The target is a DUF302 domain-containing protein.

Target sequence: MSSSPVLQFRIDLPFAAAEEAVRAALAVEGFGILTEVNVAAVFKSRLGLDTPPQKLLGACNPDLAHASLEAEPSVGAFLPCGVALREGEAPGQTLVALQNPALLAGMFSTPGLETPSLDATTRLTRALSSIGSPV

Starting nanobody, numbered sequentially along the chain: QVQLQESGGGLVQAGGSLRLSCTYSGQTSSIVLMGWFRQAPGKERETVATILFVNGNTQYADAVKGRFTISRDNAKDTVYLEMNSLKPEDTAVYYCASTYKVSEDFYEYNWGQGTQVTVSS

Here is the predicted structure of the unmutated complex.
């Protein structure tokens, strides 16, 4: 089990194309995007800052979410699964950070939470590995 | 909406080669990602190889790097998996899968029916 709270990947695509690839890869693993925050737009409108593209996505696999919430209702504070995209340092590169569900489940010590959390970690890792490289 | 048909599986001796084909049809202009996945009896499904339609970038599972090649022929609406230096542990049902954009915020996926690859020792 990874000790990192996030799982990180690099995608060799510009930001907009990388986001489409992420959404497509997550869909094949049963994850749809339920929430989205355009961070750059928020910083511009609220703080007057121009920042590189950055989006926070909330990914949900309904079967895994249902199993998790039945086992531990308070896990909802960590759902949907966070997927953060930001522009990389090199041209044509995007970085993705995924919430690590297995690590978070271990913090609850709830017996019924481990299985759906490990399944989520496996599926999320498989999705991002199909379009990018771990970093 | 995107239909997939696999072919090319079969029985082959260790060290041999096979080429799998996946013909896609329907809303093919919306395809974002295609790939080959495999599942052996009693094992989890695993990714074998993927290809992004926007630029042709490919990714491979470590177990198949250097032996397998995924490619796309746009004229024939077909994605191939060239499998060389086959090992008994490559024995599995191989599935083609496609993820495609349905609307601005919605992506769907589809799987083929699978094709059996058996590598005898």

All structures and binding changes described here are computed predictions, not laboratory measurements.

## T99I+Y107F

Can you predict what T99I+Y107F does to target engagement? It probably weakens it, so the starting nanobody remains our working design.

Both positions lie in the binder's CDR3. T99 rests against target A24 and hydrogen-bonds to its backbone, while Y107 lies against target R23 and A24. The mutations remove a hydroxyl from each side chain, and the mutant cannot be placed reliably on the target. Losing the hydrogen bond may matter, but this pair cannot tell us which mutation is responsible.

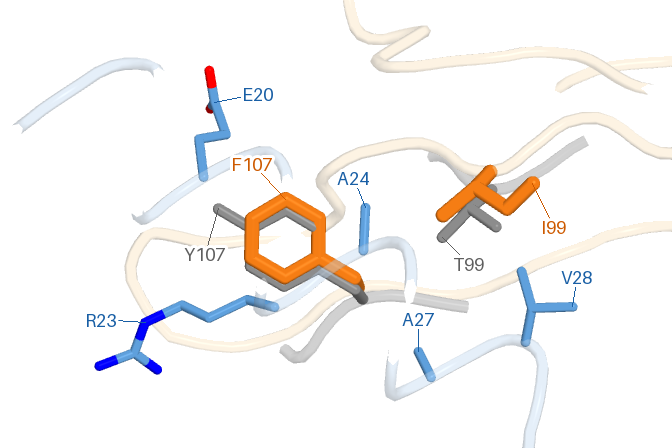
T99I+Y107F beside target E20, R23, A24, A27 and V28, with old side chains gray, new ones orange and target residues blue. Each close-up shows one of several predicted models, with close polar atoms joined by dashes; the discussion ignores those that don't recur across predictions.

## T99I+Y109L

Is T99I+Y109L predicted to improve on the working design? No, it is a step backward, and we leave it behind.

Binder Y109, also in CDR3, covers target A27 and V28, and leucine offers less surface for that job. Again, no dependable binding arrangement emerges. Suspicion falls on T99I, which both mutants share, although neither tests it alone.

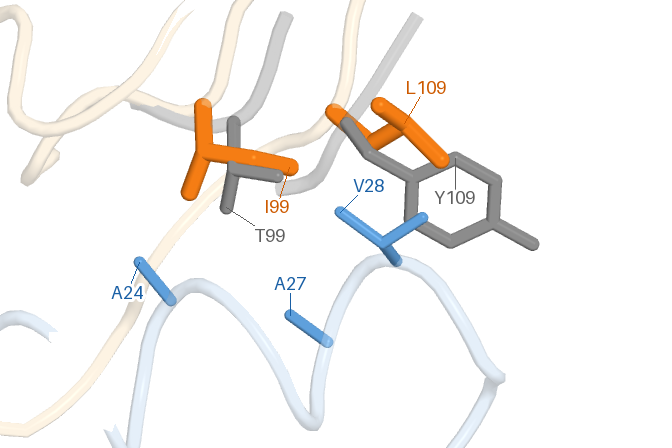
T99I+Y109L beside target A24, A27 and V28.

## Y107F

Suppose the working design acquires only Y107F: which way does binding move? Probably nowhere, so tyrosine stays.

Phenylalanine keeps the contacts with target R23 and A24 and adds E20, which binder V32 now reaches too. The ring seems sufficient here without its hydroxyl. That strengthens the case against T99I in the first mutant.

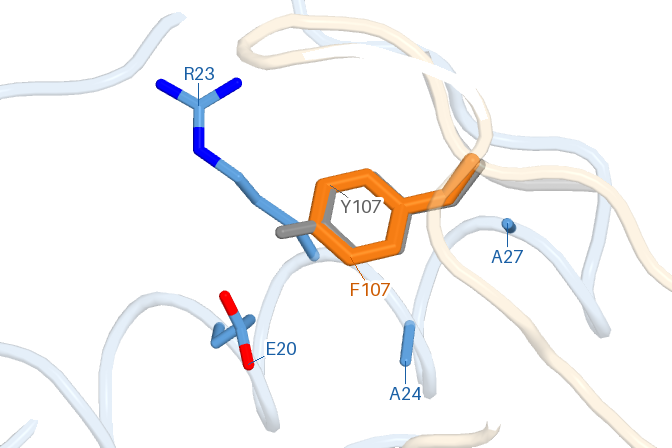
Y107F beside target E20, R23, A24 and A27.

## A97S

Would A97S hurt the binder's hold on the target? No, it is predicted to help, and it joins the working design.

This mutation adds a hydroxyl at the base of CDR3, where neither alanine nor serine touches the target consistently. Elsewhere, binder framework residue W111 loses contact with target V28. The contacts do not explain the gain, though serine might influence how the loop sits.

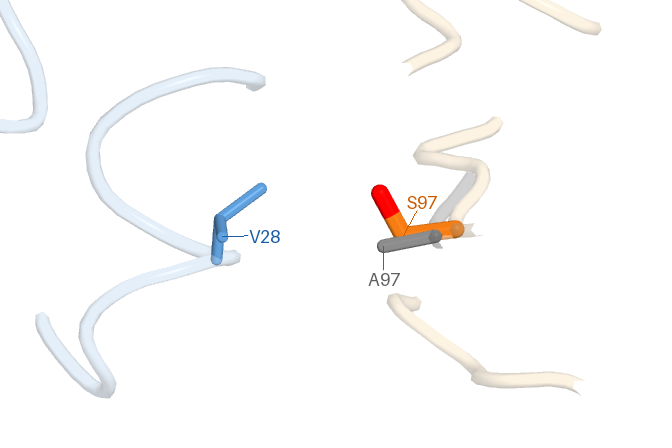
A97S shown with target V28.

## V32H

Does V32H improve binding? No, the prediction is a large regression, and we keep valine.

Binder V32, in CDR1, sits against A24 on a target helix. Alanine's tiny side chain lets a partner come close, which suits a compact, nonpolar valine. Histidine is larger and more polar, and with it the binder has no convincing placement. Either property could be the trouble.

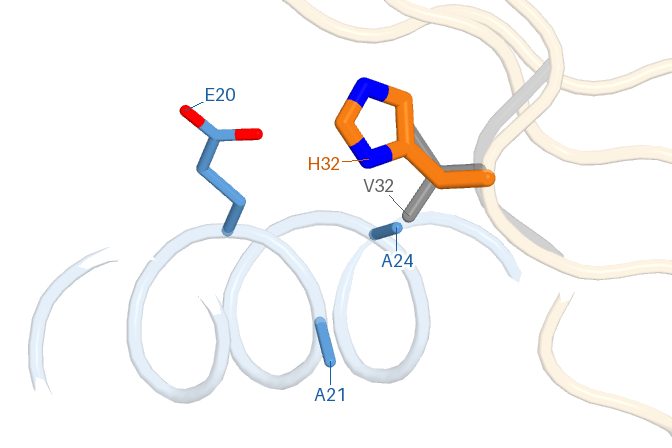
V32H beside target E20, A21 and A24.

## V32Y

What happens to affinity when we introduce V32Y? Predicted affinity falls sharply, so valine stays again.

The fit against target A24 gives way to a complex too uncertain to interpret. Histidine and tyrosine differ chemically, but both carry rings and outsize valine. The simplest inference covering both is that this position has little room to spare.

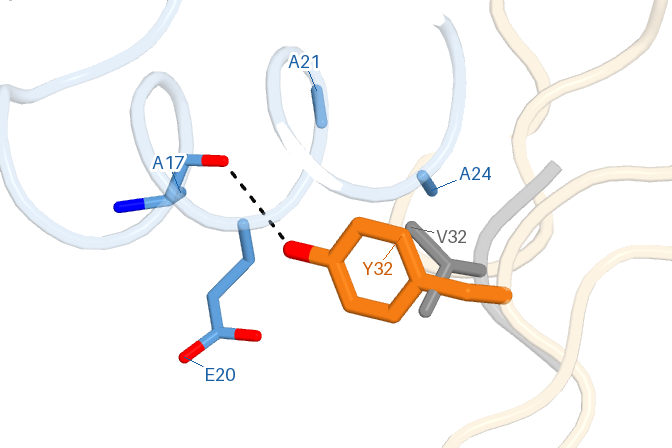
V32Y beside target A17, E20, A21 and A24.

## K101R

What consequence would you predict for K101R? Engagement is probably stronger, and we carry the mutation forward alongside A97S.

Lysine at this CDR3 position forms a salt bridge with target E20, and arginine preserves it. Binder V32 and Y107 also come against E20, while N57 in CDR2 gains a hydrogen bond to the backbone of target D12. Arginine's longer reach and broad charged tip may allow the same pairing in a geometry that better suits the surrounding interface.

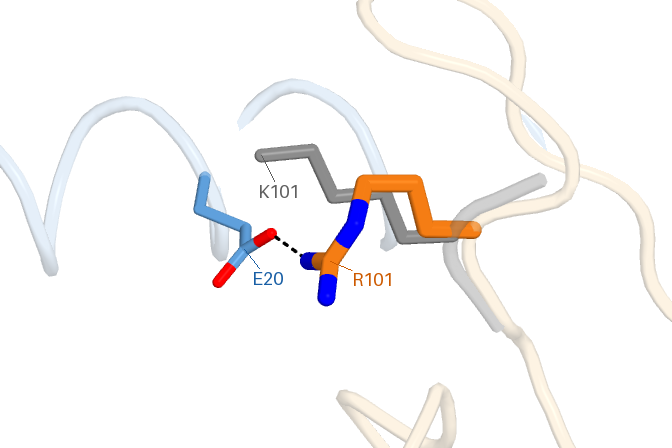
K101R beside target E20.

## M34V

Would you expect M34V to be an advance on the working design? No, it is modelled as a long step backward, and methionine is retained.

Neither residue at this CDR1 position makes lasting contact with the target. Yet binder N55 leaves target L13 and binder N57 loses its bond to target D12, even as binder W111 returns to target V28. Methionine may support the binding loops from within the nanobody, in a way that the shorter, branched valine cannot.

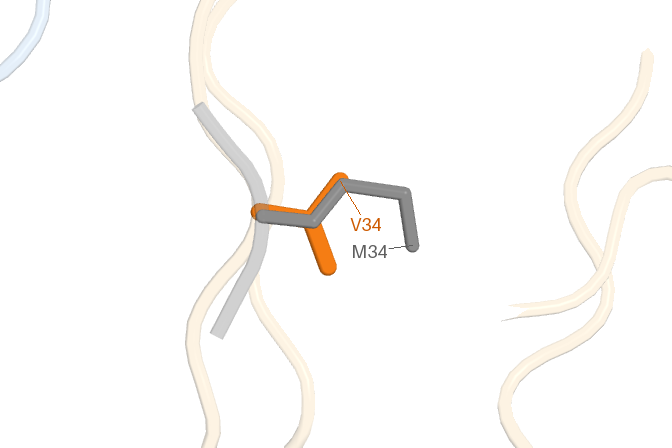
M34V in the binder, with no target residue near enough to be drawn.

## L33Y

If the working design takes on L33Y, in which direction does binding go? Most likely it stays level, and the mutation is not adopted.

Leucine in CDR1 touches target A25 and I131, and tyrosine touches the same residues. In CDR2, binder L52 gains contact with target L13 as binder N55 loses it. In this setting, the ring appears merely to repeat what leucine already does.

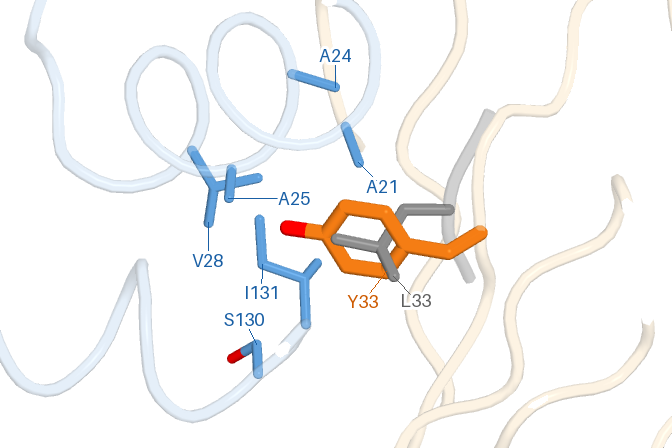
L33Y beside target A21, A24, A25, V28, S130 and I131.

## V54A+Y109R

Would V54A+Y109R harm how the binder sticks? No, it is expected to help, and both mutations enter the working design.

In CDR2, valine leans on target L13, whereas alanine only grazes it. In CDR3, arginine takes over tyrosine's contact with target V28, plausibly through the nonpolar stem of its side chain. Around them, binder V32 reaches target A21, binder L52 meets target L13, and binder N55 hydrogen-bonds to the backbone of target D12. Binder L33, meanwhile, loses its packing against target A25 and I131.

Perhaps the smaller alanine lets CDR2 settle differently against the target loop, but we cannot divide the credit between the mutations.

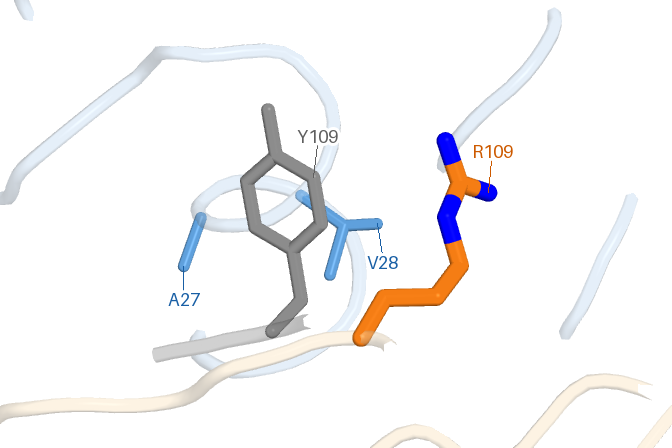
Y109R beside target A27 and V28.

## T99L+F106K

Does T99L+F106K represent an improvement in binding? No, it is a severe predicted regression, and we discard it.

Binder T99 now nestles against target A24 and V28, while F106, also in CDR3, has no stable target contact. The mutant yields no trustworthy complex. Leucine might crowd the helix, or replacing an aromatic ring with charged lysine might unsettle the loop; the two effects cannot be separated here.

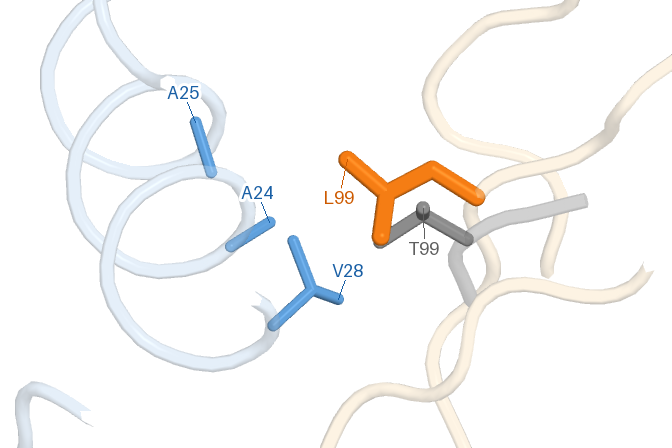
T99L beside target A24, A25 and V28.

## Y107E

What becomes of affinity with Y107E? Computed affinity drops steeply, so tyrosine remains.

Binder Y107 by now stretches across target E20, R23, A24 and A27. With glutamate, the binder's position becomes uncertain. The mutation removes a broad ring and would bring a negative charge near target E20, a cost that any attraction to target R23 apparently fails to repay. Since phenylalanine is tolerated in the starting design, aromatic surface looks like the important feature.

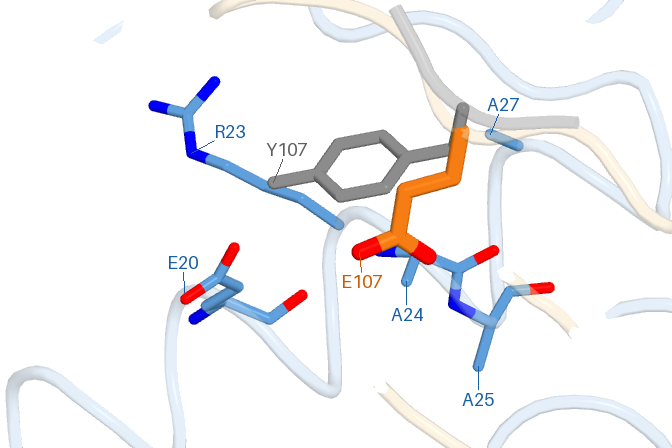
Y107E, overlaid on the earlier design's pose, beside target E20, R23, A24, A25 and A27.

## R101L

How do you predict R101L affects engagement? It probably becomes much weaker, and we keep arginine.

The salt bridge to target E20 disappears, and leucine finds no consistent contact in its place. Lysine and arginine both reach that glutamate, whereas leucine is shorter and uncharged. Together, they suggest that this position needs a long, positive side chain.

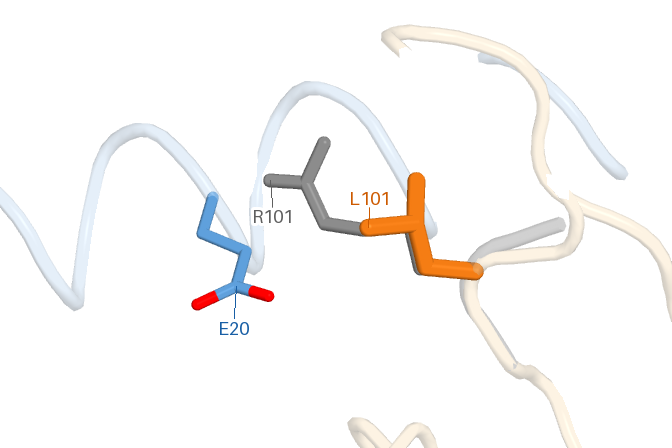
R101L beside target E20.

## T99R

Is T99R predicted to outdo the working design? No, it is a major setback, and threonine stays.

Threonine fits against target A24 and V28, but the arginine mutant has no reliable docking arrangement. A long, charged side chain seems poorly matched to this close, nonpolar patch. Isoleucine and leucine are also larger than threonine, so crowding could account for every loss here, though only arginine is tested alone.

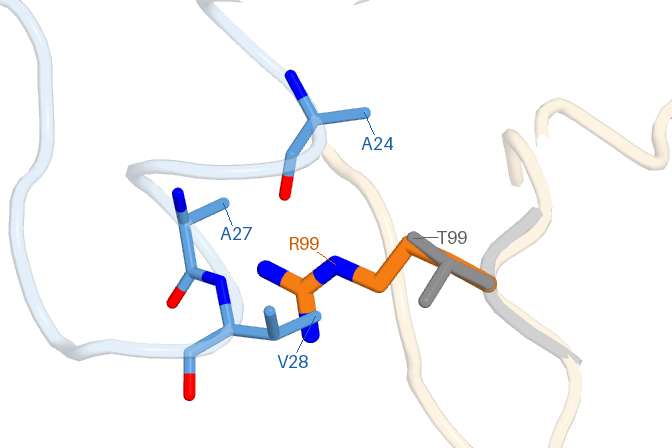
T99R, overlaid on the earlier design's pose, beside target A24, A27 and V28.

## L33S+E108H

Imagine adding L33S+E108H: where does binding move? Far downward, most likely, so neither mutation is kept.

Binder L33 now only brushes target S130 and I131, and E108 in CDR3 scarcely reaches target V28. Even so, the mutant cannot be positioned with any certainty. Such faint contacts do not explain so large a loss. Either residue might help shape its own loop.

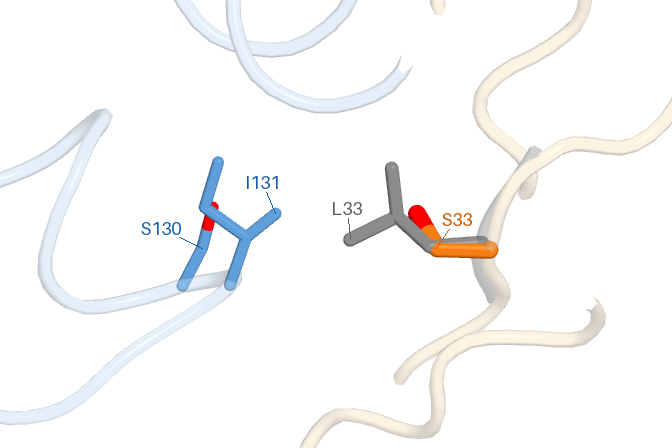
L33S, overlaid on the earlier design's pose, beside target S130 and I131.

## L52P

Would L52P hurt the binder's grip? Yes, it is predicted to hurt badly, and leucine is retained.

Binder L52 spans target L13 and I131, a natural match among nonpolar side chains. With proline, no credible bound structure emerges. Proline has less reach, restricts the backbone and lacks an amide hydrogen, so it may both remove that packing and distort CDR2.

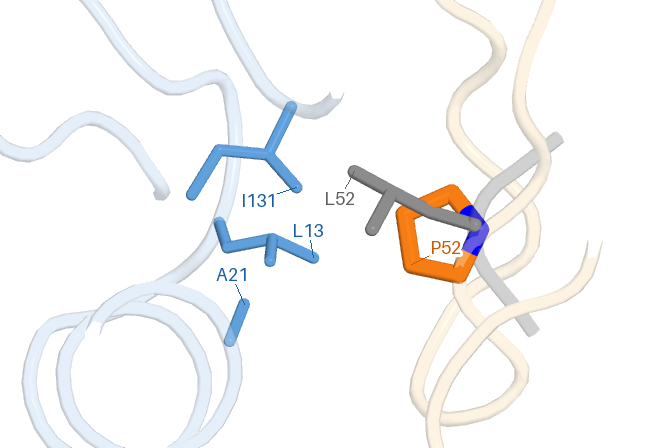
L52P beside target L13, A21 and I131.

## L33Y revisited

Does L33Y improve binding now that V54A+Y109R is in place? Yes, this time it is a predicted improvement, and we adopt it.

Where leucine only skims target S130 and I131, tyrosine lies against both and reaches target A25 as well. Recall that in the earlier test, leucine already touches target A25 and I131. Once V54A+Y109R loosens those contacts, the larger ring seems to have a gap to fill. A neutral mutation can therefore deserve another try after its surroundings change.

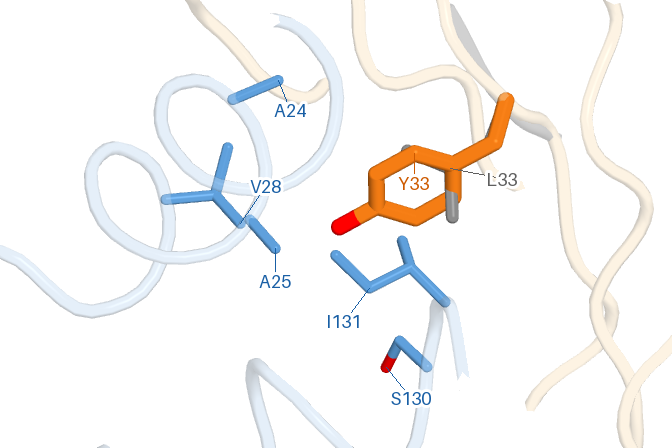
L33Y beside target A24, A25, V28, S130 and I131.

## What this target wants

The best design overall carries L33Y+V54A+A97S+K101R+Y109R. It is predicted to bind far better than the starting nanobody, and its interface is modelled with confidence.

Final sequence: QVQLQESGGGLVQAGGSLRLSCTYSGQTSSIVYMGWFRQAPGKERETVATILFANGNTQYADAVKGRFTISRDNAKDTVYLEMNSLKPEDTAVYYCSSTYRVSEDFYERNWGQGTQVTVSS

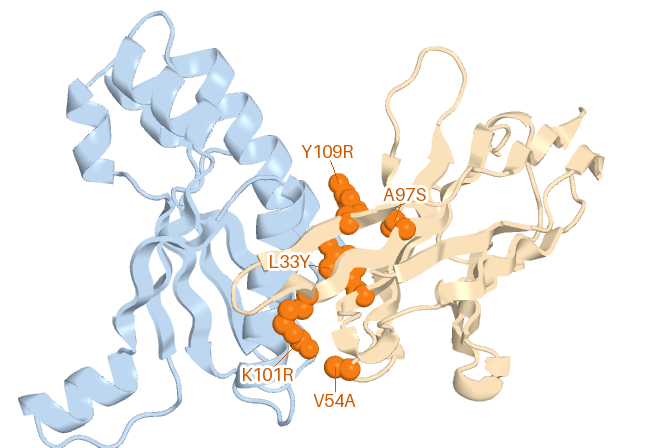
The whole final complex, with the target pale blue, the binder pale orange and side chains that differ from the start as orange spheres.

Along the target helix from E20 to V28, the predictions favor compact side chains at binder positions 32 and 99, where valine and threonine sit against target A24. They favor a positive charge at 101, preferably arginine, to pair with target E20. Binder position 107 suits an aromatic ring laid along the helix, and in the final design its tyrosine also hydrogen-bonds to target E20. Binder R109 covers target V28, though its benefit is seen only together with V54A.

On the adjoining surface, the predictions favor leucine at binder position 52, between target L13 and I131, and, with the other mutations present, tyrosine at 33, linking target A25 to S130 and I131. Polar residues, untested by mutation, complete the modelled interface: binder N55 and N57 bond to the backbone of target D12, binder T50 bonds to that of target S130, and binder Q59 lies along target S130 to G132. Behind the contact surface, serine at binder position 97 and methionine at 34 are preferred.

What should a binder avoid? The predictions argue against bulk at 32 or 99, an acid in place of the ring at 107, loss of the charge at 101, proline at 52 and valine at 34.